User: The target is a B12-binding domain-containing protein from Methanolobus.

Target sequence: MTDPKLSCQDIIEMARHSIITLDDKEAEFAAQEALDAGLDPVDFIEKGFVEGMREIGDRFEEGKASLVQIFAASRIMDAGMNVLKPRLSKKDKGFCFFGNIAMNA

Starting antibody Fv, with heavy (HC) and light (LC) chains each numbered sequentially: VH: EVQLVQSGAEVKKPGASVKVSCKASGYSFDHLYDHWVRQAPGQGLEWIGYISLGEGTITYRRKFQGRVTMTADTSTSTVYMELSSLRSEDTAVYYCARSIGRQSALTYWGQGTLVTVSS VL: DVQVTQSPSSLSASVGDRVTITCRSSQSVEDIYGGEPLSWYLHKPGKAPQLLIYEASRLYSGVPDRFSGSGSGTDFTLTISSLQPEDFATYYCQQTVSTPFTFGQGTKVEIK

Co-folded model of the target and the binder:
């Protein structure tokens, strides 16, 4: 009856993949899909974008990625975060992307 | 969950063409890749090609080049594969499948469409 | 073209057995990002294939953890730690490093 949607885990994996492959359009699409599916933005960011950053960092330490790729990946993450920011500021009083860790600590 | 729904079984004569449809509910084609894979009786899976509107590319496996055409209709969220100059060895179940990235696994699969080519 | 070859072509096993299937590619599967886009699928007659493992060793969502993937470069392995009745099927590996995105010939796992 209901139209099928990308699973939450597939959306999260798309976000991770966008970081590794340096695809800003995929990052923005995954973020929008996360909002449309009602995923918790903090959980989405941590399991998707942050996991991707961790993996590219691991590949750098293994000699399979460059520092240029790590810096490029940061810009890809920023592209996805820009899609999320309007929803986060409206939903979480006193909460921001960088304040996320401080609020959890 | 993405569900890919394919058109029904087809019976064709050698030399004819077949056009199989694959409807994906609910999502833009911009970042997704629509693949076609077939399985002939007693054989394994054989990748045919993909179409991606977001990448702006269509890629066919060389053995199908010149006989296969993949198209998409974004207004109906439907992709099509047309195979022409059919031979009996084209008898197979044809699957559409979708990946989230160009080099990603085939995550979502249609139910399959049996195409029978017989005289 | 990158060819992938599975071994064995078939095997007989009992519920509870450990099953190992290998996939060897004619060229390295490592992509320009340092990853290895090698996937494993389960296929039963009359049903669509089902993704099990992607990126060589990542377990797809909802797939039981008795399935695992390993390997790198040209040699890859799918392991089923304790075979269940629903696991009798044909298994395929696929490389997606370069087109054509070729599948292995399949490994049929049958009830002993």
């Amino acid at each position: 009856m209901t139209d099928p949607k990308l699973s939450c885990q597939d959306i999260i994996e798309m976000a991770r993949h966008s970081i590794i492959t340096l695809d800003d359009k995929e990052a923005e699409f995954a973020a929008q899909e996360a909002l449309d599916a009602g995923l918790d933005p903090v959980d989405f960011i941590e399991k998707g974008f942050v996991e991707g950053m961790r993996e590219i960092g691991d590949r750098f330490e293994e000699g399979k990625a460059s520092l240029v790729q790590i810096f490029a990946a940061s810009r890809i993450m920023d592209a996805g975060m820009n899609v999320l920011k309007p929803r986060l500021s409206k939903k979480d009083k006193g909460f921001c992307f960088f304040g996320n860790i401080a609020m959890n600590a | 969950e993405v569900q890919l729904v394919q058109s029904g079984a087809e019976v064709k004569k050698p030399g004819a063409s077949v056009k199989v449809s694959c409807k994906a509910s609910g999502y833009s084609f911009d970042h997704l890749y629509d693949h076609w894979v077939r399985q002939a009786p007693g054989q394994g899976l054989e990748w045919i090609g993909y179409i991606s509107l977001g990448e702006g590319t269509i890629t066919y496996r060389r053995k199908f080049q010149g006989r296969v055409t993949m198209t998409a209709d974004t207004s109906t969220s439907t992709v099509y594969m047309e195979l022409s100059s059919l031979r009996s060895e084209d008898t197979a179940v044809y699957y559409c499948a979708r990946s989230i990235g160009r080099q990603s696994a085939l995550t979502y699969w249609g139910q399959g469409t049996l195409v029978t080519v017989s005289s | 073209d990158v060819q992938v070859t599975q071994s064995p072509s078939s095997l007989s096993a009992s519920v509870g057995d450990r099953v190992t299937i290998t996939c060897r590619s004619s060229q390295s599967v490592e992509d320009i990002y340092g990853g290895e886009p090698l996937s494993w699928y389960l296929h039963k007659p009359g049903k669509a294939p089902q993704l099990l493992i992607y990126e060589a060793s990542r377990l797809y969502s909802g797939v039981p953890d008795r399935f695992s993937g390993s390997g790198s470069g040209t040699d890859f392995t799918l392991t089923i730690s304790s075979l269940q009745p629903e696991d009798f099927a044909t298994y395929y590996c696929q490389q997606t490093v370069s087109t054509p995105f070729t599948f292995g010939q399949g490994t049929k796992v049958e009830i002993k």

Reply: All structures and outcomes here are computed predictions, untested by experiment.

User: How does HC Gly26Glu + HC Ile100Val + LC Gly34Arg fare?

Reply: The modelled interaction gets weaker. In the starting design, HC Ile100 in CDR-H3 rests on target Met14, while the glycines only graze the target. Valine may shorten that hydrophobic contact, but the mutant cannot be placed reliably, and no single edit can be blamed.

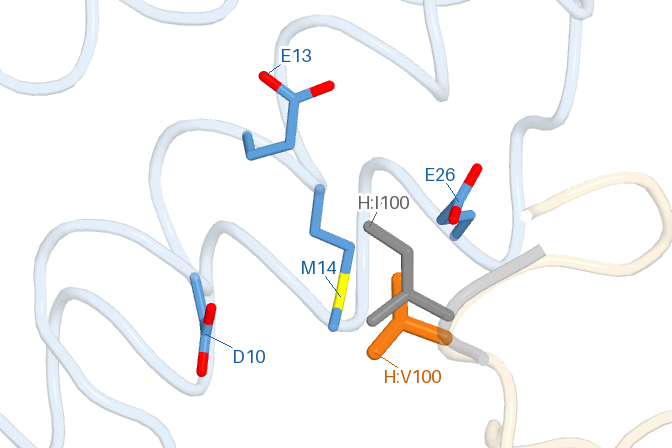
HC Ile100Val is shown with the old side chain gray, the new one orange, and target Asp10, Glu13, Met14 and Glu26 blue. Here and below, any dashes link polar atoms that lie close in one sampled model; the discussion ignores those that don't recur across predictions.

User: What about HC His31Phe + HC Gly101Ala?

Reply: Predicted affinity decreases. HC His31 in CDR-H1 originally lies against target Phe29, and HC Gly101 brushes target His17. Both edits add nonpolar bulk, but the mutant's position is too uncertain to explain the loss.

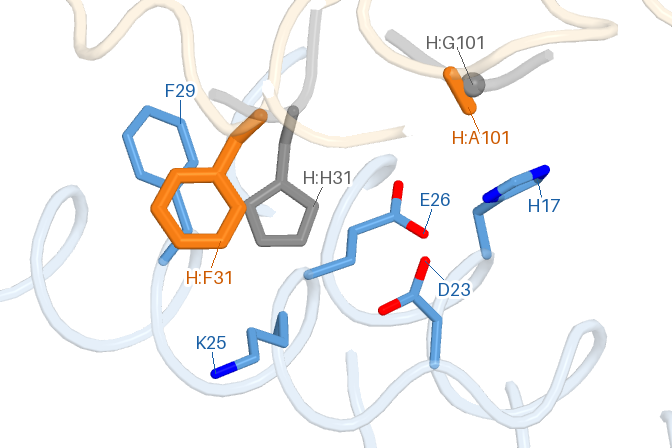
HC His31Phe + HC Gly101Ala appear with target His17, Glu26 and Phe29.

User: And HC Tyr27Ser + LC Ile32Val + LC Gly34Ala?

Reply: This is expected to hurt. HC Tyr27 leans on target Lys5 and Leu6, while both LC residues make only glancing contact. Losing the aromatic ring is a plausible cost, though it is not isolated and the new contacts are uncertain.

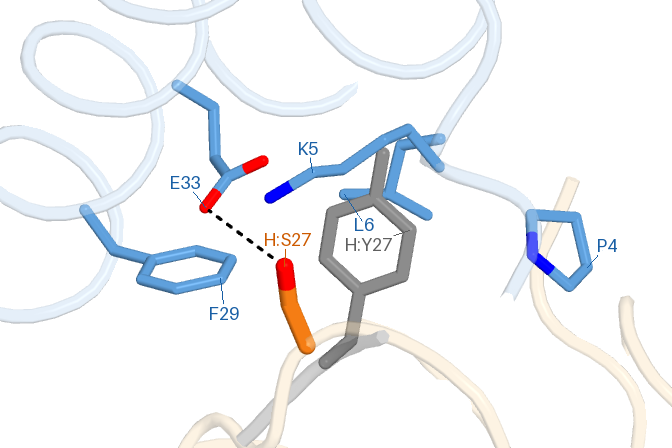
HC Tyr27Ser is drawn with target Pro4, Lys5 and Leu6.

User: What does HC Tyr108Phe do?

Reply: It is predicted to weaken binding. HC Tyr108 sits against target Leu6 and Asp10 and hydrogen bonds to the aspartate. Phenylalanine lacks the hydroxyl, which suggests that this bond matters, although no dependable mutant structure confirms it.

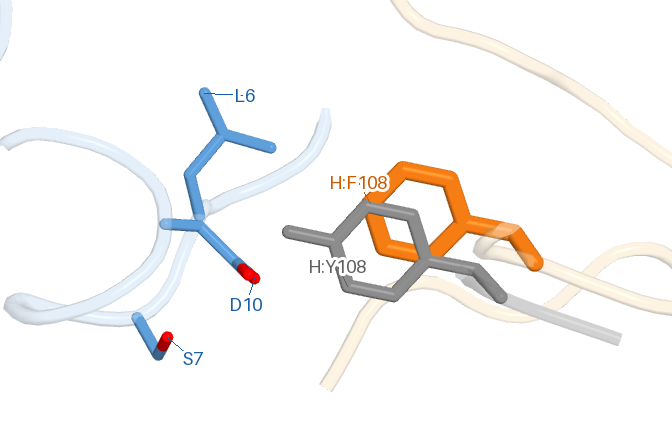
HC Tyr108Phe is shown with target Leu6, Ser7 and Asp10.

User: And its neighbour, HC Thr107Asp?

Reply: The modelled interface deteriorates. HC Thr107 just reaches target Asp10, so an aspartate here might repel it. That is an inference, since the mutant has no reliable placement.

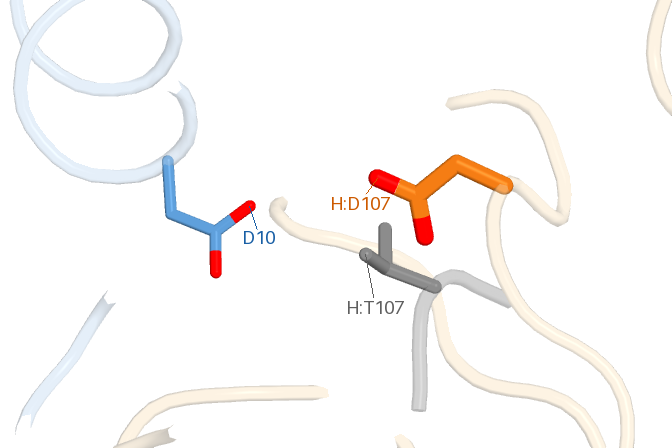
HC Thr107Asp appears with target Asp10.

User: What happens with LC Gly34Ala alone?

Reply: Predicted affinity decreases. LC Gly34 in CDR-L1 skims target Arg59 and Lys64. The loop may need glycine's flexibility or small size, but the alanine's contacts are unresolved.

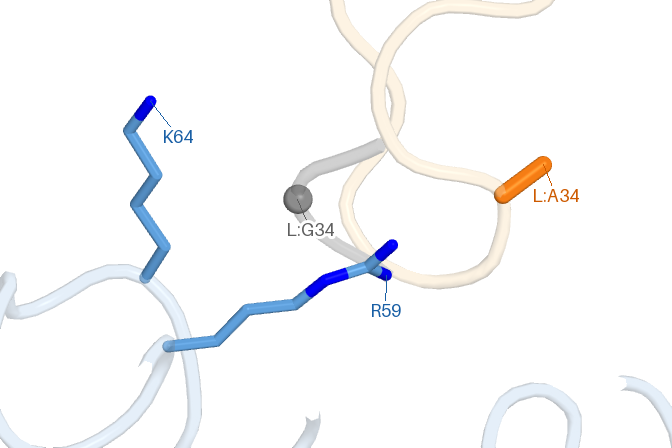
LC Gly34Ala is laid onto the earlier design's pose, with target Arg59 and Lys64.

User: How about LC Tyr33Phe + LC Tyr60Lys?

Reply: The pair is expected to hurt. LC Tyr33 rests on target Thr21 and makes a backbone hydrogen bond to target Arg59, while LC Tyr60 in CDR-L2 hydrogen bonds to target Asp10. Lysine could in principle pair with that aspartate, but without a trustworthy mutant complex the cause stays open.

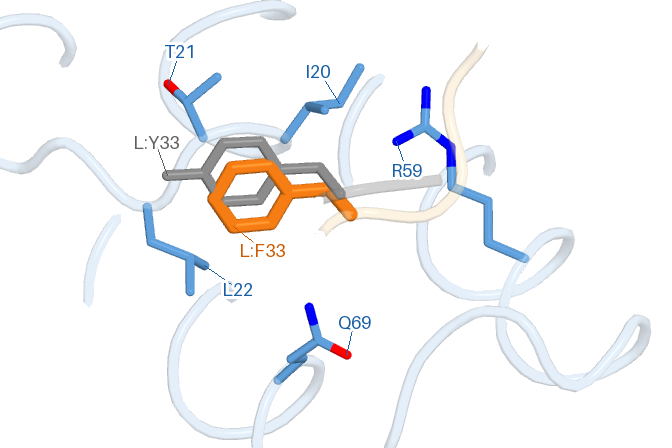
LC Tyr33Phe is drawn with target Ile20, Thr21 and Arg59.

User: And HC His31Phe + HC Ile100Phe + LC Tyr33Phe?

Reply: The modelled interaction gets weaker, so the starting design remains the current lead. The original side chains meet target Phe29, Met14 and Thr21, respectively. A rigid ring at HC 100 might fit poorly, but the new arrangement is uncertain and the edits cannot be separated.

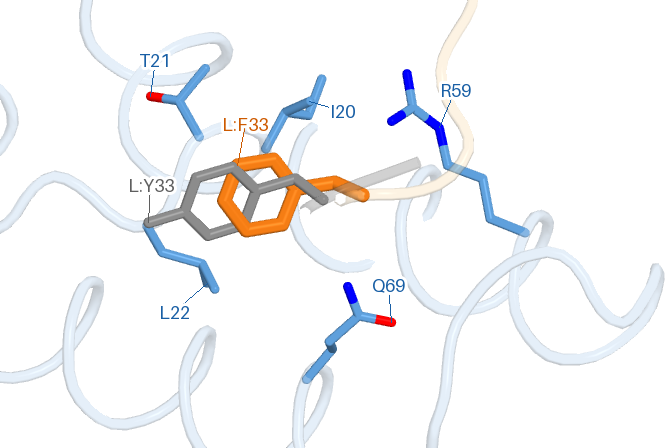
LC Tyr33Phe appears with target Thr21, Leu22 and Gln69.

User: What about LC Gly35Leu?

Reply: Predicted affinity increases greatly, and this mutant becomes the current lead. The glycine hardly reaches target Arg59, whereas leucine settles against target Ile20. LC Tyr33 also gains contact with that isoleucine, and LC Glu30 forms a salt bridge with target Arg59. Covering a hydrophobic spot probably helps seat the whole CDR-L1 loop.

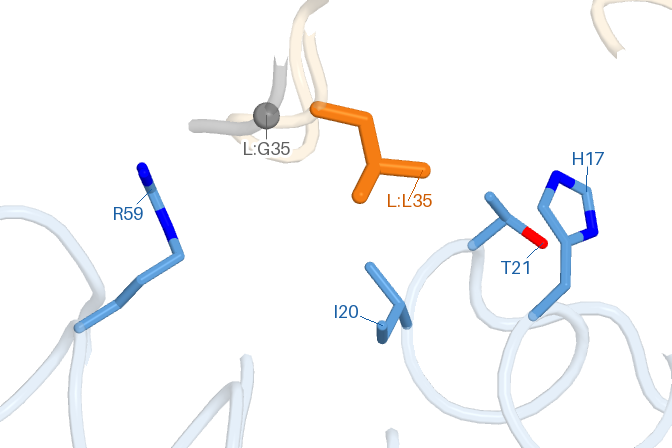
LC Gly35Leu is shown with target His17, Ile20, Thr21 and Arg59.

User: How does HC Gly26Asp + HC Asp30Met + HC Ile100Arg compare?

Reply: Predicted binding is about the same, and the edits are not kept. HC Arg100 retains isoleucine's contacts with target Asp10 and Met14 and adds a salt bridge to Asp10. HC Asp26 firms up a faint contact with target Pro4, while HC Met30 loses a marginal one with target Phe29. The cost of stripping water from new charges may offset the gains.

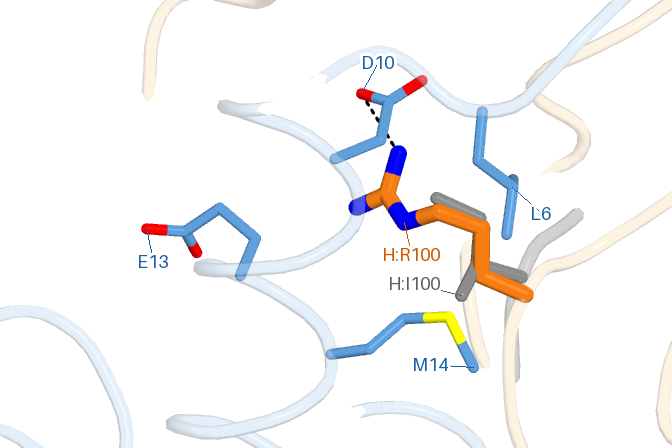
HC Ile100Arg is drawn with target Asp10, Glu13 and Met14.

User: And HC Gly54Arg + HC Gly101Ala?

Reply: The modelled interface improves, and both edits join the current lead. HC Arg54 in CDR-H2 forms a salt bridge with target Asp23, where glycine has no lasting contact. HC Ala101 newly grazes target His17 and Glu26. The charge pair looks the likelier contributor, but neither edit is tested alone.

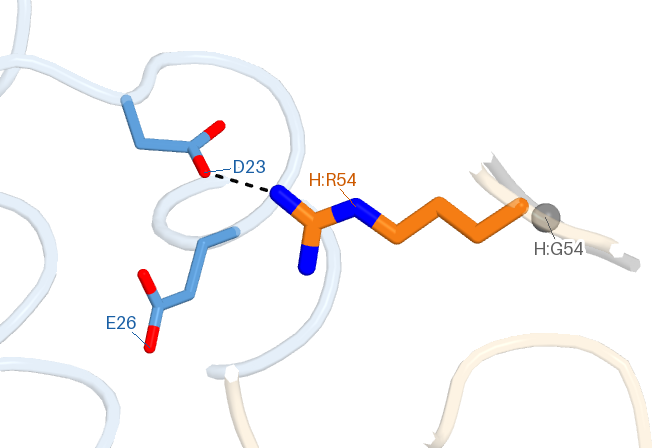
HC Gly54Arg appears with target Asp23 and Glu26.

User: What does HC His31Phe + HC Ile100Leu + LC Tyr60Arg do?

Reply: It is predicted to strengthen binding, and all three edits are carried forward. HC Phe31 extends histidine's contact with target Phe29 to Met14, Lys25 and Glu26. HC Leu100 keeps target Met14 and adds Asp10, while LC Arg60 replaces tyrosine's hydrogen bond and packing with a salt bridge to that same aspartate.

Broader nonpolar coverage and charge pairing may both contribute. HC His31Phe also occurs in two earlier mutants with weaker predicted binding, so any benefit may depend on its surroundings.

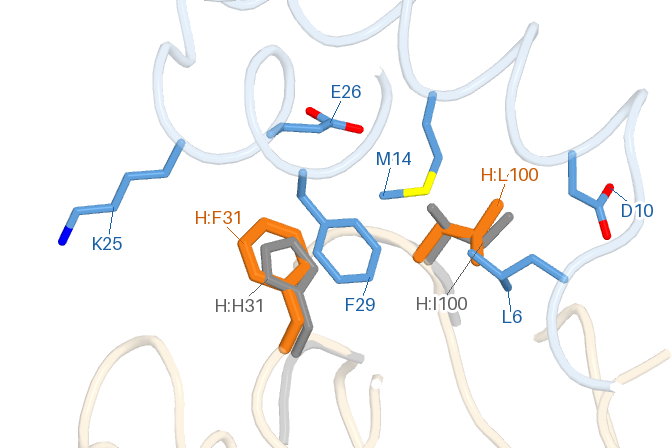
HC His31Phe + HC Ile100Leu are shown with target Asp10, Met14, Glu26 and Phe29.

User: What about LC Tyr33Phe by itself?

Reply: Predicted affinity holds about level, so tyrosine stays. Phenylalanine keeps the contacts with target Ile20, Thr21 and Leu22 and the backbone bond to target Arg59, but loses the hydrogen bond to the Thr21 backbone. Elsewhere, HC Tyr27 gains a hydrogen bond to target Asp36. The ring at LC 33 seems to matter more than its hydroxyl.

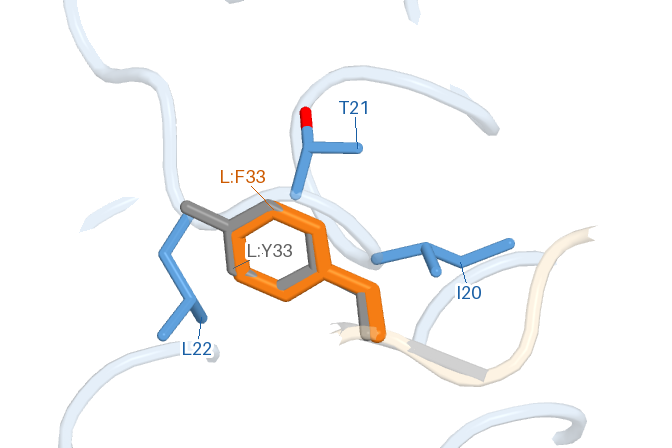
LC Tyr33Phe is drawn with target Ile20, Thr21 and Leu22.

User: And LC Ser61Leu?

Reply: The modelled interaction is essentially unchanged, and the edit is dropped. Either side chain lies against target Gln9, a polar residue that probably offers leucine little to bury. The mutant also brings LC Glu55 near the like-charged target Glu13.

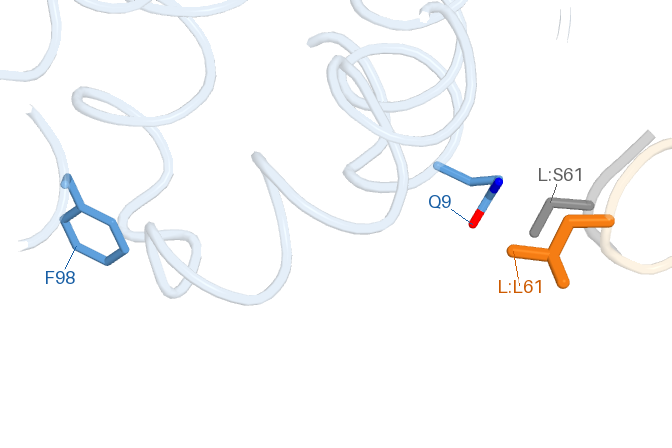
LC Ser61Leu appears with target Gln9 and Phe98.

User: How does HC Gly26Tyr + HC Phe31Tyr + LC Leu35Val fare?

Reply: The modelled interface deteriorates, so the current lead stands. The shorter LC Val35 scarcely reaches target Ile20. HC Tyr31 keeps target Met14 and Phe29 but trades packing against Lys25 and Glu26 for a hydrogen bond to the Glu26 backbone. These losses plausibly outweigh the new contact between HC Tyr26 and target Leu6, though each edit's share is unknown.

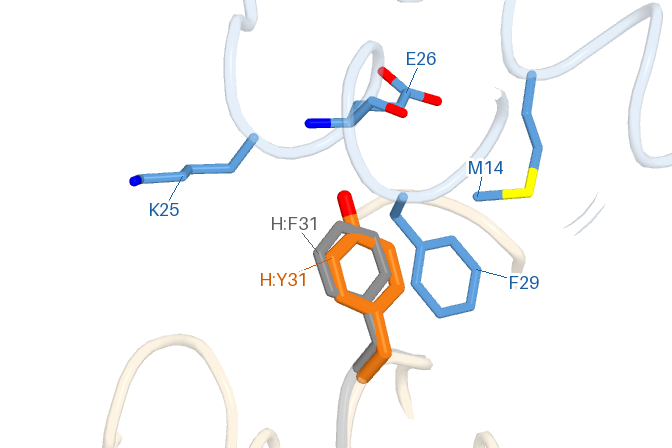
HC Phe31Tyr is shown with target Met14, Lys25, Glu26 and Phe29.

User: What happens with LC Pro37Val?

Reply: It is expected to make little difference, and proline stays. Neither residue has a persistent contact with the target, which fits the outcome.

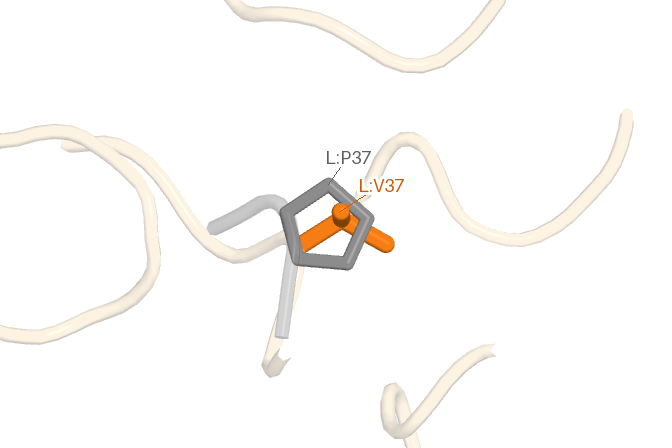
LC Pro37Val is shown with no target residue close enough to draw.

User: And HC Tyr108Asp + LC Tyr54Thr?

Reply: This mutant is predicted to weaken binding and is set aside. HC Tyr108 touches target Leu6 and hydrogen bonds to target Asp10, while the framework residue LC Tyr54 both rests on and hydrogen bonds to target Glu13. Neither replacement holds a contact, probably because both are too short. The salt bridge from HC Arg54 to target Asp23 disappears too.

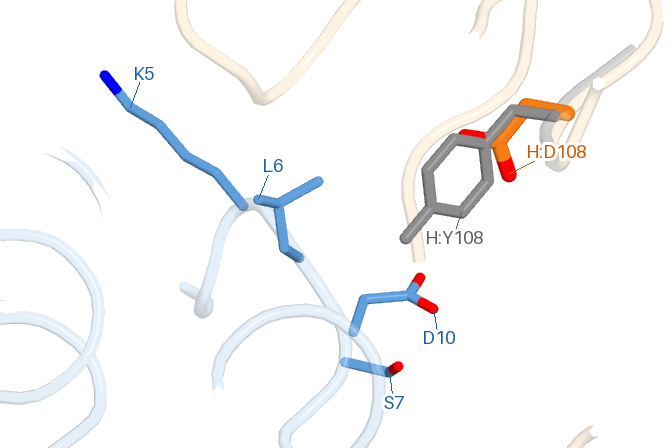
HC Tyr108Asp is drawn with target Lys5, Leu6, Ser7 and Asp10.

User: Which design ranks best overall?

Reply: It is the one carrying HC His31Phe + HC Gly54Arg + HC Ile100Leu + HC Gly101Ala + LC Gly35Leu + LC Tyr60Arg. Its predicted binding is far stronger than the starting design's, and its interface is modelled with confidence.

Its sequence: VH: EVQLVQSGAEVKKPGASVKVSCKASGYSFDFLYDHWVRQAPGQGLEWIGYISLREGTITYRRKFQGRVTMTADTSTSTVYMELSSLRSEDTAVYYCARSLARQSALTYWGQGTLVTVSS VL: DVQVTQSPSSLSASVGDRVTITCRSSQSVEDIYGLEPLSWYLHKPGKAPQLLIYEASRLRSGVPDRFSGSGSGTDFTLTISSLQPEDFATYYCQQTVSTPFTFGQGTKVEIK

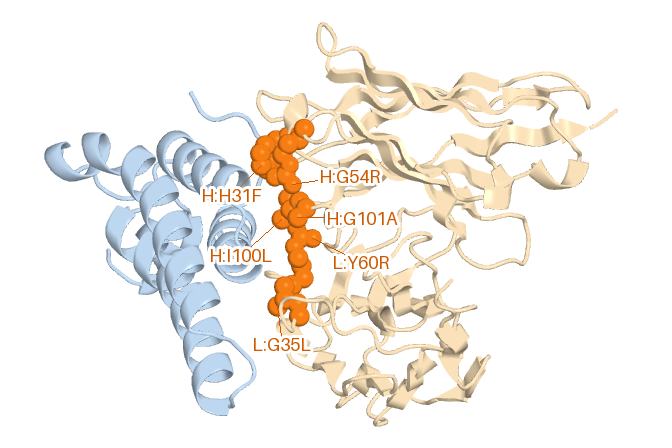
The final complex shows the target in pale blue, the binder in pale orange, and side chains that differ from the start as orange spheres.

User: What does this target want from a binder?

Reply: The predictions favor nonpolar cover for two patches. Around target Ile20, they favor leucine at LC 35, the clearest single gain, beside an aromatic ring at LC 33. Around target Met14 and Phe29, they favor phenylalanine at HC 31 and leucine at HC 100, although that evidence comes from combined edits.

They also favor long, positively charged or hydrogen-bonding partners for the target's acidic residues. HC Tyr108 and LC Arg60 meet target Asp10, LC Tyr54 and LC Arg58 meet target Glu13, and HC Arg54 meets target Asp23. An added salt bridge does not guarantee a predicted gain, as the mutant containing HC Arg100 shows.

The predictions argue against removing the HC Tyr108 hydroxyl, placing an acid at HC 107 next to target Asp10, or replacing LC Gly34. More tentatively, since the evidence comes from combinations, they disfavor shortening LC Leu35 or swapping interface tyrosines for small residues.